# A nanobody against an AAA family ATPase

The target was an AAA family ATPase from Nocardiaceae.

Target sequence: MIRVLVGPPCAGKSTYIAEHAEPGDTIVDFDALAKAFGSTAHHDTPLSMRRVVHAARHAAITQILMGRVENAWIIDTDPTRMMKAQYRRAGAEIVLLDPGLADCLQRAAEDNRPDWTADQIRRWYRMRKTA

Starting nanobody, numbered sequentially along the chain: DVQLVESGGGLVQPGGSLRLSCAASGFTSSILEMGWFRQAPGKEREFIGAIWWKTGIAYYAVSEKGRFTISRDNSKNTLYLQMNSLRPEDTAVYYCAAVTRPPRSMIDPAGWDYWGQGTLVTVSS

Modelled complex:
């Protein structure tokens, strides 16, 4: 089963996976990949490394959608319409984690996220309302 | 053993709002997640959304357009579904569900172990 968790930064996607994934599940998480590539920044990966991590993330998602693994979790904050269609074509379950704007902002502050994280959360909620 | 009872269904005009409740009883300390499904006449049971009970983090079917909000009151062991801007196509029996382990499928009814009897919501002018 492929599971895709959609939602704003600080919605609890990584925490949900940590409590629900079984041993052997494949997990695609940008911040976890950044750490594996040597990033020590807390949710503030340098620009040059971000491009490498995005390329690795894209390649991993491509392999998962081709059916290379039995069970996978994909964190995708704001997938495009085309990405949603690709997930559905692969038989993925797509769910939206939405604790609300205020709760996401509070979690960002409590987790000592970079200052720009609040702007990303607000942007995510503005774009959801244009649907 | 967990028992679920839905309430708050009824007749509402298009554009109206309703709040559904689901009271949990029995072995409620083992509840991991509670959720809402609905079944329109002649349709399959459809996932609306759920809440991770421990944290209050709600998640929804990706097709959900922000008209529905899931919340809980931990002190009353009660799950809520706030439905706004109701349309005739929202007419369905609404079901509460629960699991005591991570669901094998988040959106498929077969992944959920405990069910209420359902409450009817009719959206009609």
């Amino acid at each position: 089963m492929i599971r895709v968790l959609v939602g704003p930064p600080c919605a609890g996607k990584s925490t949900y996976i940590a409590e629900h994934a079984e041993p052997g599940d494949t997990i695609v998480d940008f911040d976890a990949l950044a750490k594996a590539f040597g990033s020590t920044a807390h949710h503030d990966t340098p620009l040059s490394m971000r491009r490498v991590v995005h390329a690795a993330r894209h390649a991993a998602i491509t392999q998962i959608l081709m059916g290379r693994v039995e069970n996978a979790w994909i964190i995708d904050t704001d997938p495009t319409r085309m990405m949603k269609a690709q997930y559905r074509r692969a038989g993925a379950e797509i769910v939206l984690l939405d604790p609300g704007l205020a709760d996401c902002l509070q979690r960002a502050a409590e987790d000592n996220r970079p200052d720009w994280t609040a702007d990303q959360i607000r942007r995510w909620y503005r774009m959801r309302k244009t649907a | 053993d967990v028992q679920l009872v839905e309430s708050g269904g009824g007749l509402v005009q298009p554009g109206g709002s309703l709040r559904l409740s689901c009271a949990a009883s029995g072995f409620t300390s083992s509840i991991l997640e509670m959720g809402w499904f609905r079944q329109a006449p002649g349709k399959e049971r459809e996932f609306i959304g759920a809440i991770w009970w421990k944290t209050g983090i709600a998640y929804y079917a990706v097709s959900e357009k922000g008209r529905f909000t899931i919340s809980r009151d931990n002190s009353k062991n009660t799950l809520y579904l706030q439905m706004n801007s109701l349309r005739p196509e929202d007419t369905a029996v609404y079901y509460c569900a629960a699991v005591t382990r991570p669901p094998r499928s988040m959106i498929d009814p077969a992944g959920w172990d405990y069910w209420g009897q359902g409450t009817l919501v009719t959206v009609s002018s």

All structures were predicted, and all changes in binding were computed from them rather than measured.

## 1. T55->E

The mutation T55->E, in the nanobody's CDR2, was predicted to be strongly deleterious relative to the starting design. T55 had no consistent contact with the target, yet with glutamate in its place the nanobody could not be positioned reliably. The added charge or length may have been poorly tolerated, but the contacts offered no explanation. The starting design remained the running best.

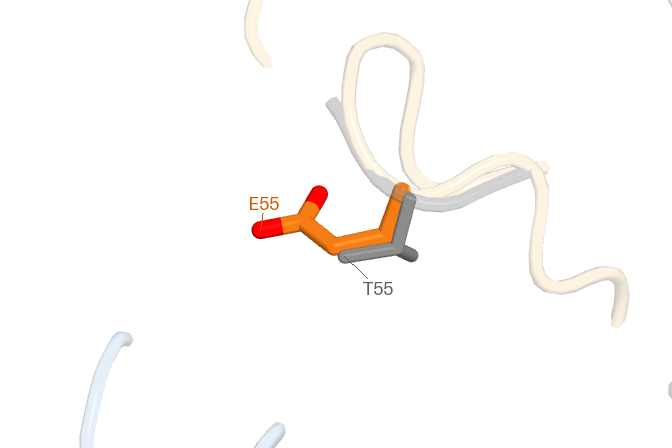
T55->E is overlaid on the earlier pose, with the old side chain gray and the new one orange; target residues, blue in close-ups, are too distant to appear here. These views use one predicted model apiece and draw its polar contacts as dashes; the text follows the consensus of the predictions, so the two can differ.

## 2. I107->T

In CDR3, I107->T was predicted to be neutral and was not kept. The isoleucine had rested against E93, on a strand of the target. Threonine instead formed hydrogen bonds to E93 through both its side chain and its backbone. Polar groups must give up water to pair with each other, which may be why the new bonds brought no net gain.

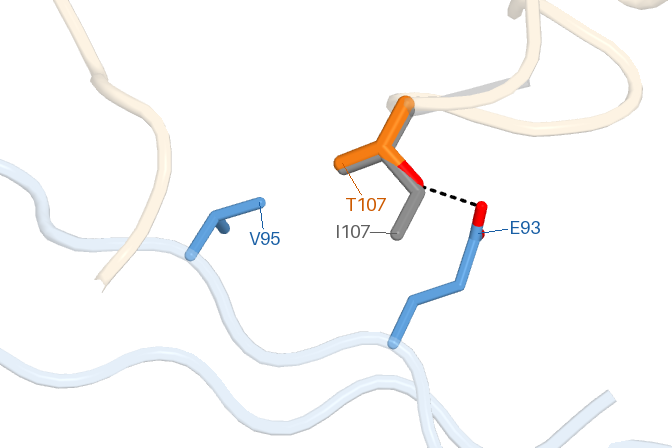
I107->T is shown with target residues E93 and V95.

## 3. R104->Y

The design carrying R104->Y was expected to be a much weaker binder and was set aside. R104, in CDR3, had made a backbone hydrogen bond to target R3, whereas the tyrosine variant had no dependable binding mode. Tyrosine has the same backbone groups, so that bond alone did not account for the result. An effect on loop shape or overall charge was possible.

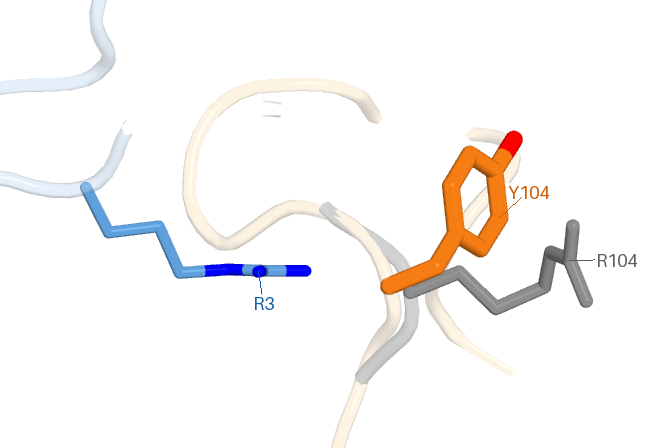
R104->Y is overlaid on the earlier pose beside target R3.

## 4. E33->H

E33->H, in CDR1, was computed to be highly unfavorable, leaving the running best unchanged. The glutamate had formed hydrogen bonds to Y16 and H20, a turn apart on a target helix, and had also leaned against Y16. With histidine, the complex could not be modelled with confidence. A largely neutral ring was probably a poor substitute for a carboxylate able to accept bonds from both partners.

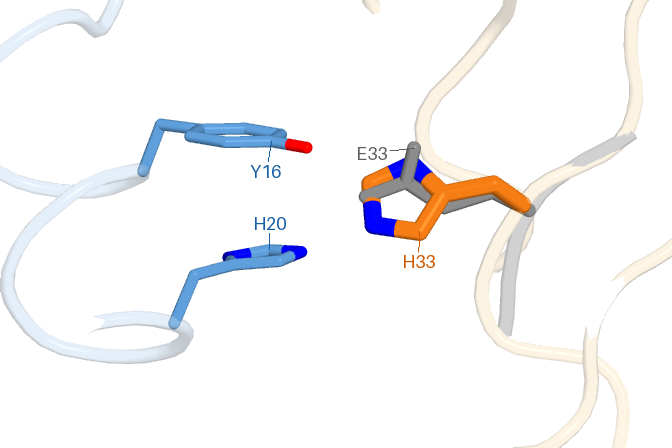
E33->H is overlaid on the earlier pose with target Y16 and H20.

## 5. M106->V

A much weaker binder was expected from M106->V, which was not retained. This CDR3 methionine had lain against target R3, Y16 and V95, where the helix meets the strands, while its backbone bonded to target E93. The valine design had no reliable placement. Being short and branched near the backbone, valine probably could not reach the surfaces that methionine covered.

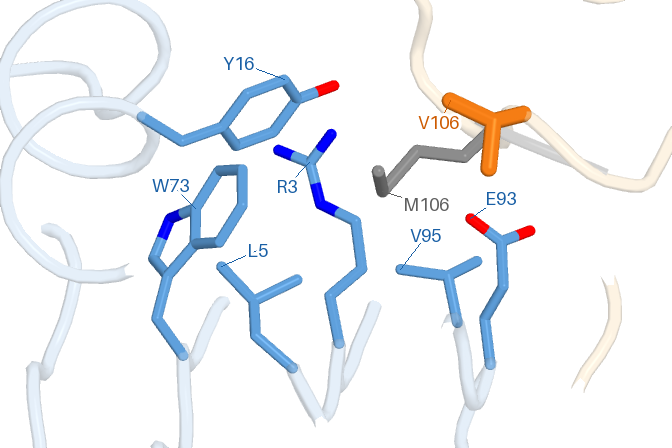
M106->V is shown among target R3, L5, Y16, W73, E93 and V95.

## 6. M106->K

At the same position, M106->K was predicted to be severely deleterious, and methionine stayed. No trustworthy arrangement of the complex emerged. Lysine has the length and flexibility that valine lacks, but in methionine's place it would bring a positive charge against target V95 and close to target R3. Together, the two variants suggested that this site needed both reach and nonpolar character.

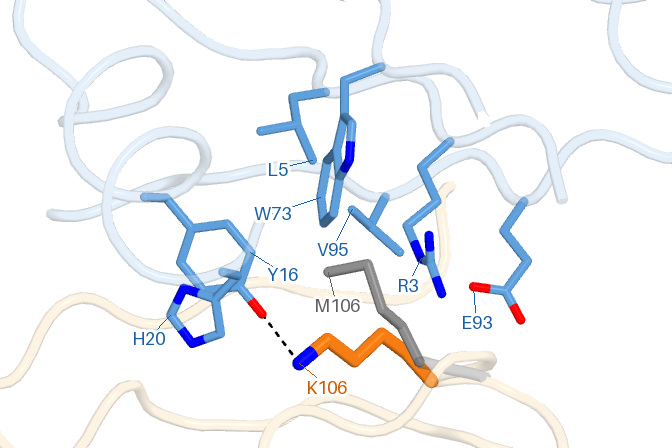
M106->K is shown among target R3, L5, Y16, H20, W73, E93 and V95.

## 7. E33->D

E33->D was computed to be highly favorable, and this design became the running best. Aspartate preserved the hydrogen bonds to target Y16 and H20, but nestled against H20 where glutamate had touched Y16. Elsewhere, nanobody L32 came into contact with target E19 and H20, and nanobody Y59 gained a hydrogen bond to target Y16.

The mutation kept the carboxylate and removed one methylene group. The shorter side chain plausibly let the nanobody sit closer to the helix, bringing other residues into play.

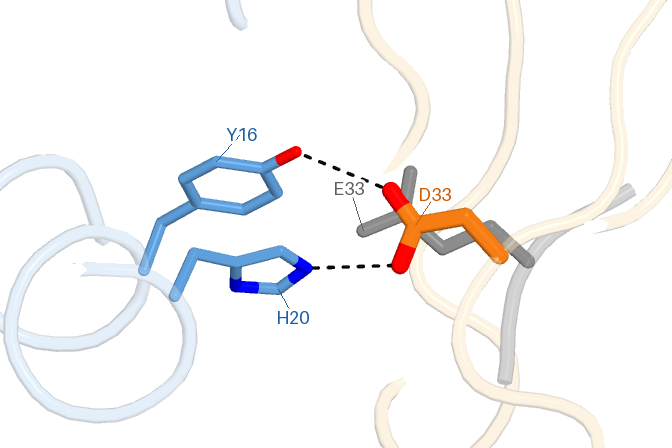
E33->D is shown with target Y16 and H20.

## 8. W52->S

Added to the D33 design, W52->S was predicted to be beneficial and was carried forward. The CDR2 tryptophan had spread across target T15, Y16, E19 and H20. Serine still touched Y16 and made a hydrogen bond to E19, while nanobody I57 settled against target G12, T15 and Y16.

There were losses too: the salt bridge from nanobody K54 to target E19, the contact of nanobody I57 with target R107, and the backbone pairing of nanobody A58 with target D98. The large indole, for all the surface it covered, may have held CDR2 away from a better fit along the helix.

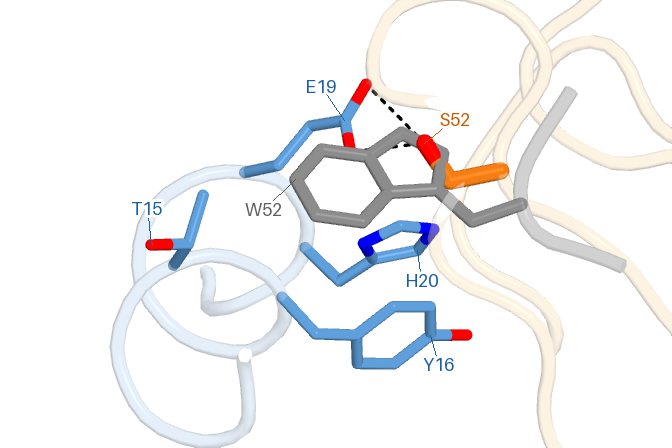
W52->S is shown with target T15, Y16, E19 and H20.

## 9. Y59->G

With Y59->G, the nanobody was expected to be a far weaker binder than the running best, so tyrosine was retained. This CDR2 side chain had hydrogen-bonded to target Y16 and lain across Y16, V95 and L97. Glycine only grazed target V95, L96 and L97.

Nanobody D33 also lost its bond to target Y16, nanobody S52 its contact with that ring, and nanobody M106 its contact with target R3. By spanning helix and strand, Y59 appeared to support the interactions around it.

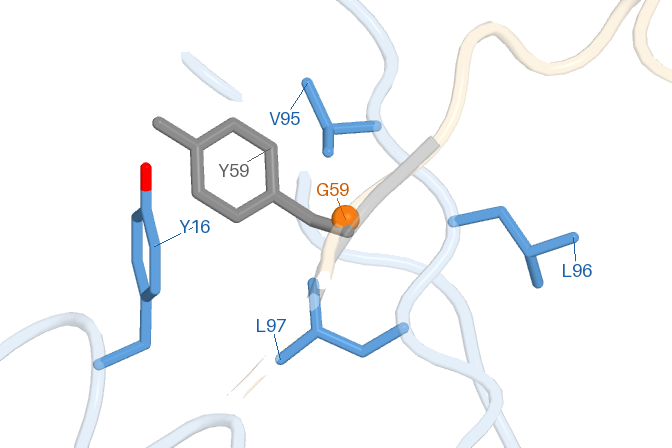
Y59->G is shown with target Y16, V95, L96 and L97.

## 10. G111->S

The CDR3 mutation G111->S was computed to make essentially no difference and was not adopted. Neither residue engaged the target consistently. The loop apparently had room for a small side chain here, but gave it no partner across the interface.

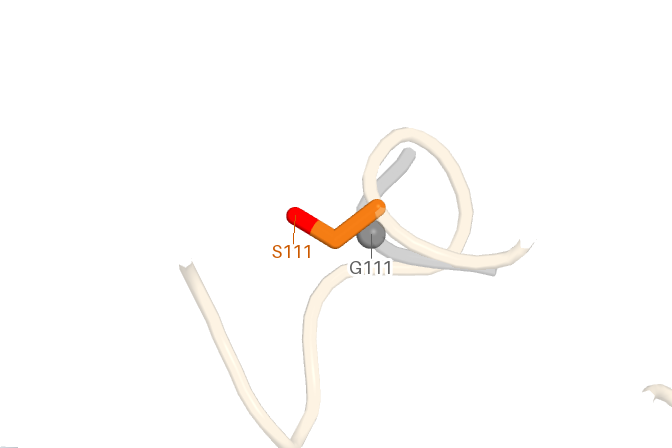
G111->S is shown with no target residue near enough to be drawn.

## 11. I57->V

The prediction for I57->V was neutral, and the running best kept isoleucine. Valine touched the same target residues, G12, T15, Y16 and L97, and nanobody T55 gained a contact with target T15. Either branched aliphatic side chain seemed sufficient to cover this patch.

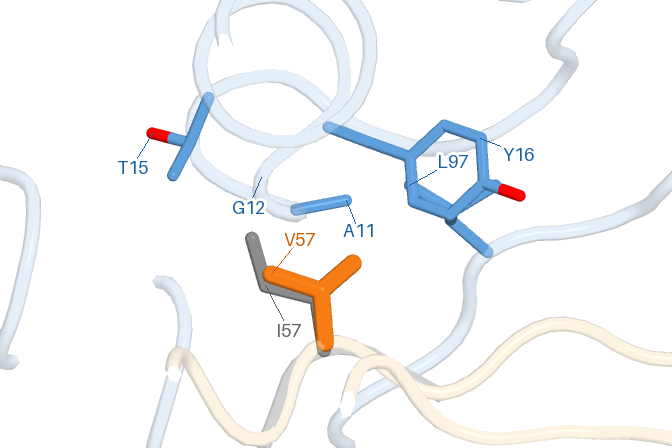
I57->V is shown with target A11, G12, T15, Y16 and L97.

## 12. D33->F

D33->F was predicted to be strongly deleterious and was discarded. Aspartate had bonded to target Y16 and H20, whereas the phenylalanine design found no well-defined position on the target. A phenyl ring cannot supply those hydrogen bonds, and its bulk was probably hard to accommodate where even glutamate had fared much worse than aspartate.

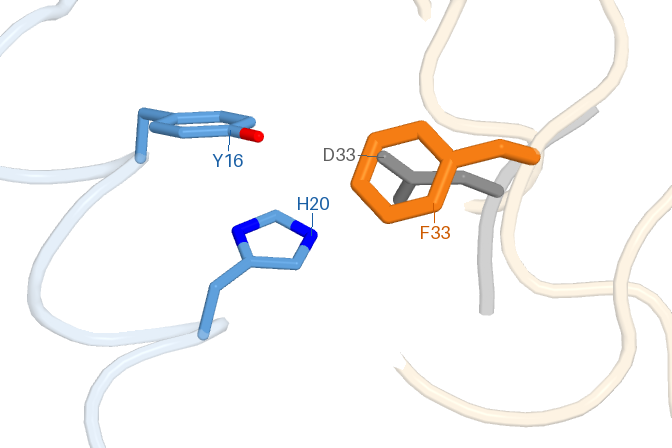
D33->F is shown beside target Y16 and H20.

## 13. S105->T

The S105->T design was expected to bind about as well as the running best, which stayed in place. Threonine retained the hydroxyl group and the hydrogen bond to target E93. Nearby in CDR3, P102 gained a contact with target E22, while R104 lost its backbone bond to target R3. These shifts either offset each other or mattered little.

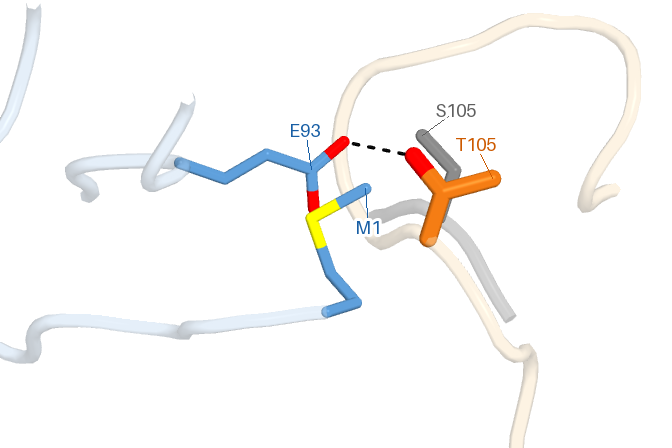
S105->T is shown with target M1 and E93.

## 14. D33->S

D33->S was computed to be very unfavorable, and aspartate was kept. Serine still bonded to target H20, but no longer pressed against it or bonded to target Y16. Nanobody S52 lost contact with target Y16, as did nanobody V62 with target V95, and a new bond from nanobody T55 to target E19 did not compensate. Being small and polar was evidently not enough. The variants at position 33 pointed to a short carboxylate that engaged both helix residues at once.

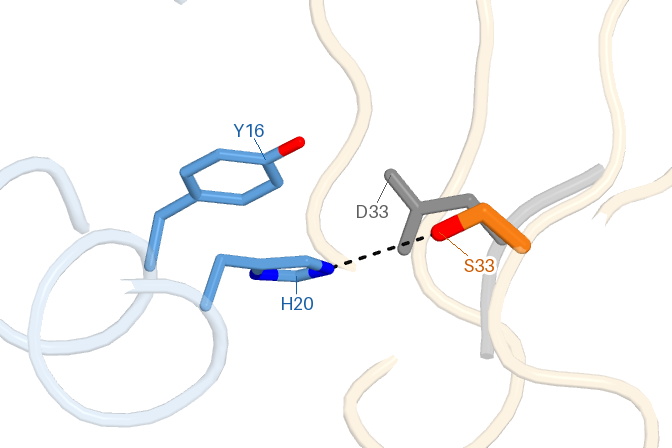
D33->S is shown next to target Y16 and H20.

## 15. P103->L

The design with P103->L was expected to be a stronger binder and became the running best. Leucine kept the backbone hydrogen bond that proline had made to target R3 and added side-chain contact with target H20. Its CDR3 neighbour P102 moved from target H20 to E22, and nanobody R101 gained a hydrogen bond to the backbone of target E19.

The benefit may have come from leucine's longer nonpolar reach, from releasing proline's constraint on the loop, or from both.

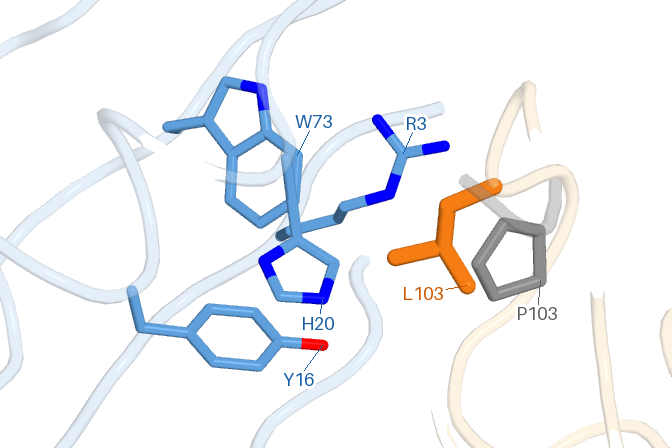
P103->L is shown with target R3, Y16, H20 and W73.

## 16. R101->Y

Made in the L103 design, R101->Y was predicted to be highly deleterious and was not taken further. Arginine had bonded to the backbone of target E19, near the end of the helix, but with tyrosine the placement of the nanobody became uncertain. Exposed carbonyls at a helix end suit a flexible, positively charged donor, a role that tyrosine probably could not fill.

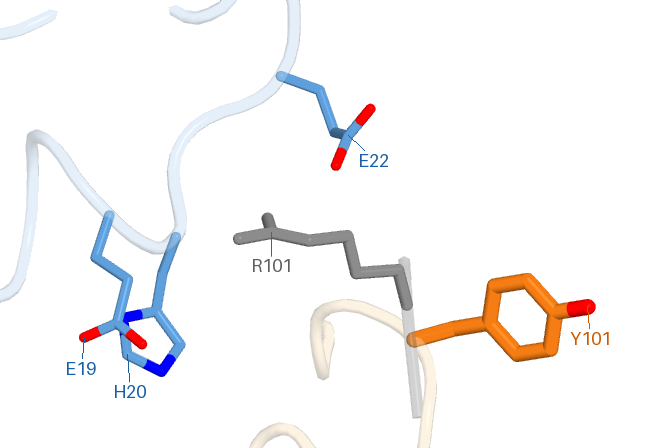
R101->Y is overlaid on the earlier pose with target E19, H20 and E22.

## 17. L103->D

L103->D was computed to be strongly unfavorable, so leucine remained. Aspartate kept the backbone bond to target R3 and added a salt bridge to it. It also touched target E22 and replaced leucine's packing against target H20 with a bond between backbones.

However, its carboxylate lay close to the like charge of target D25. Nanobody R101 also lost its bond to target E19, and nanobody I107 its backbone bond to target E93. Repulsion, the loss of nonpolar contact and disturbance of the loop probably outweighed the salt bridge.

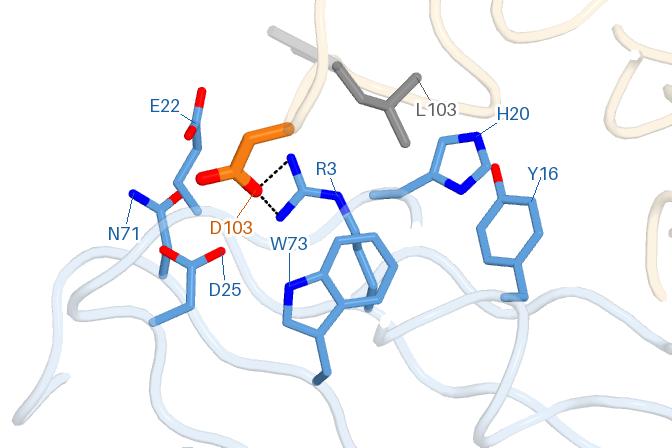
L103->D is shown with nearby target residues, including R3, H20, E22 and D25.

## The final design and the target's preferences

The best design overall combined E33->D/W52->S/P103->L. It was expected to be a much stronger binder than the starting nanobody, and its interface was predicted with confidence.

Final sequence: DVQLVESGGGLVQPGGSLRLSCAASGFTSSILDMGWFRQAPGKEREFIGAISWKTGIAYYAVSEKGRFTISRDNSKNTLYLQMNSLRPEDTAVYYCAAVTRPLRSMIDPAGWDYWGQGTLVTVSS

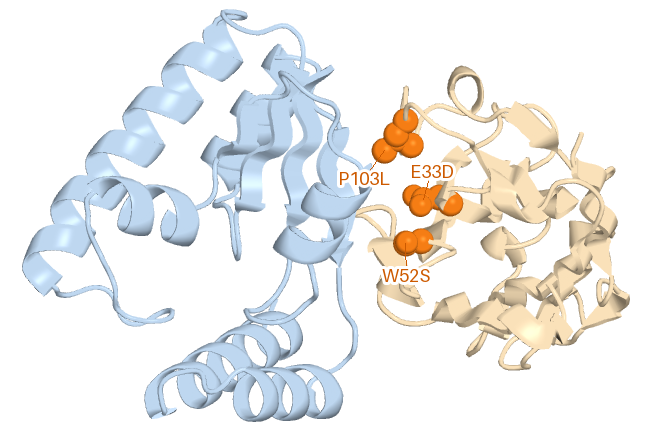
The final complex is shown with the target pale blue, the nanobody pale orange, and the side chains from E33->D/W52->S/P103->L as orange spheres.

The predictions favored a binder that held both the target helix bearing Y16, E19 and H20 and the strand from E93 to L97. Against the helix, they favored aspartate at nanobody position 33, serine over tryptophan at 52, arginine at 101 and nonpolar leucine at 103. Between helix and strand, they favored the aromatic ring of nanobody Y59 and the long, uncharged side chain of M106. In the framework, Y60 paired with the backbone of target L96 and V62 rested on target I94 and V95, although neither was varied.

Nanobody position 57 accepted isoleucine or valine, 105 serine or threonine, 107 isoleucine or threonine, and 111 glycine or serine. The predictions argued against lengthening or removing the carboxylate at 33, stripping the side chain from 59, and placing a short or charged residue at 106. They also disfavored acidic residues at 55 and 103, and tyrosine in place of arginine at 101 or 104. Overall, they favored side chains whose size and charge let their neighbours fit the target as well.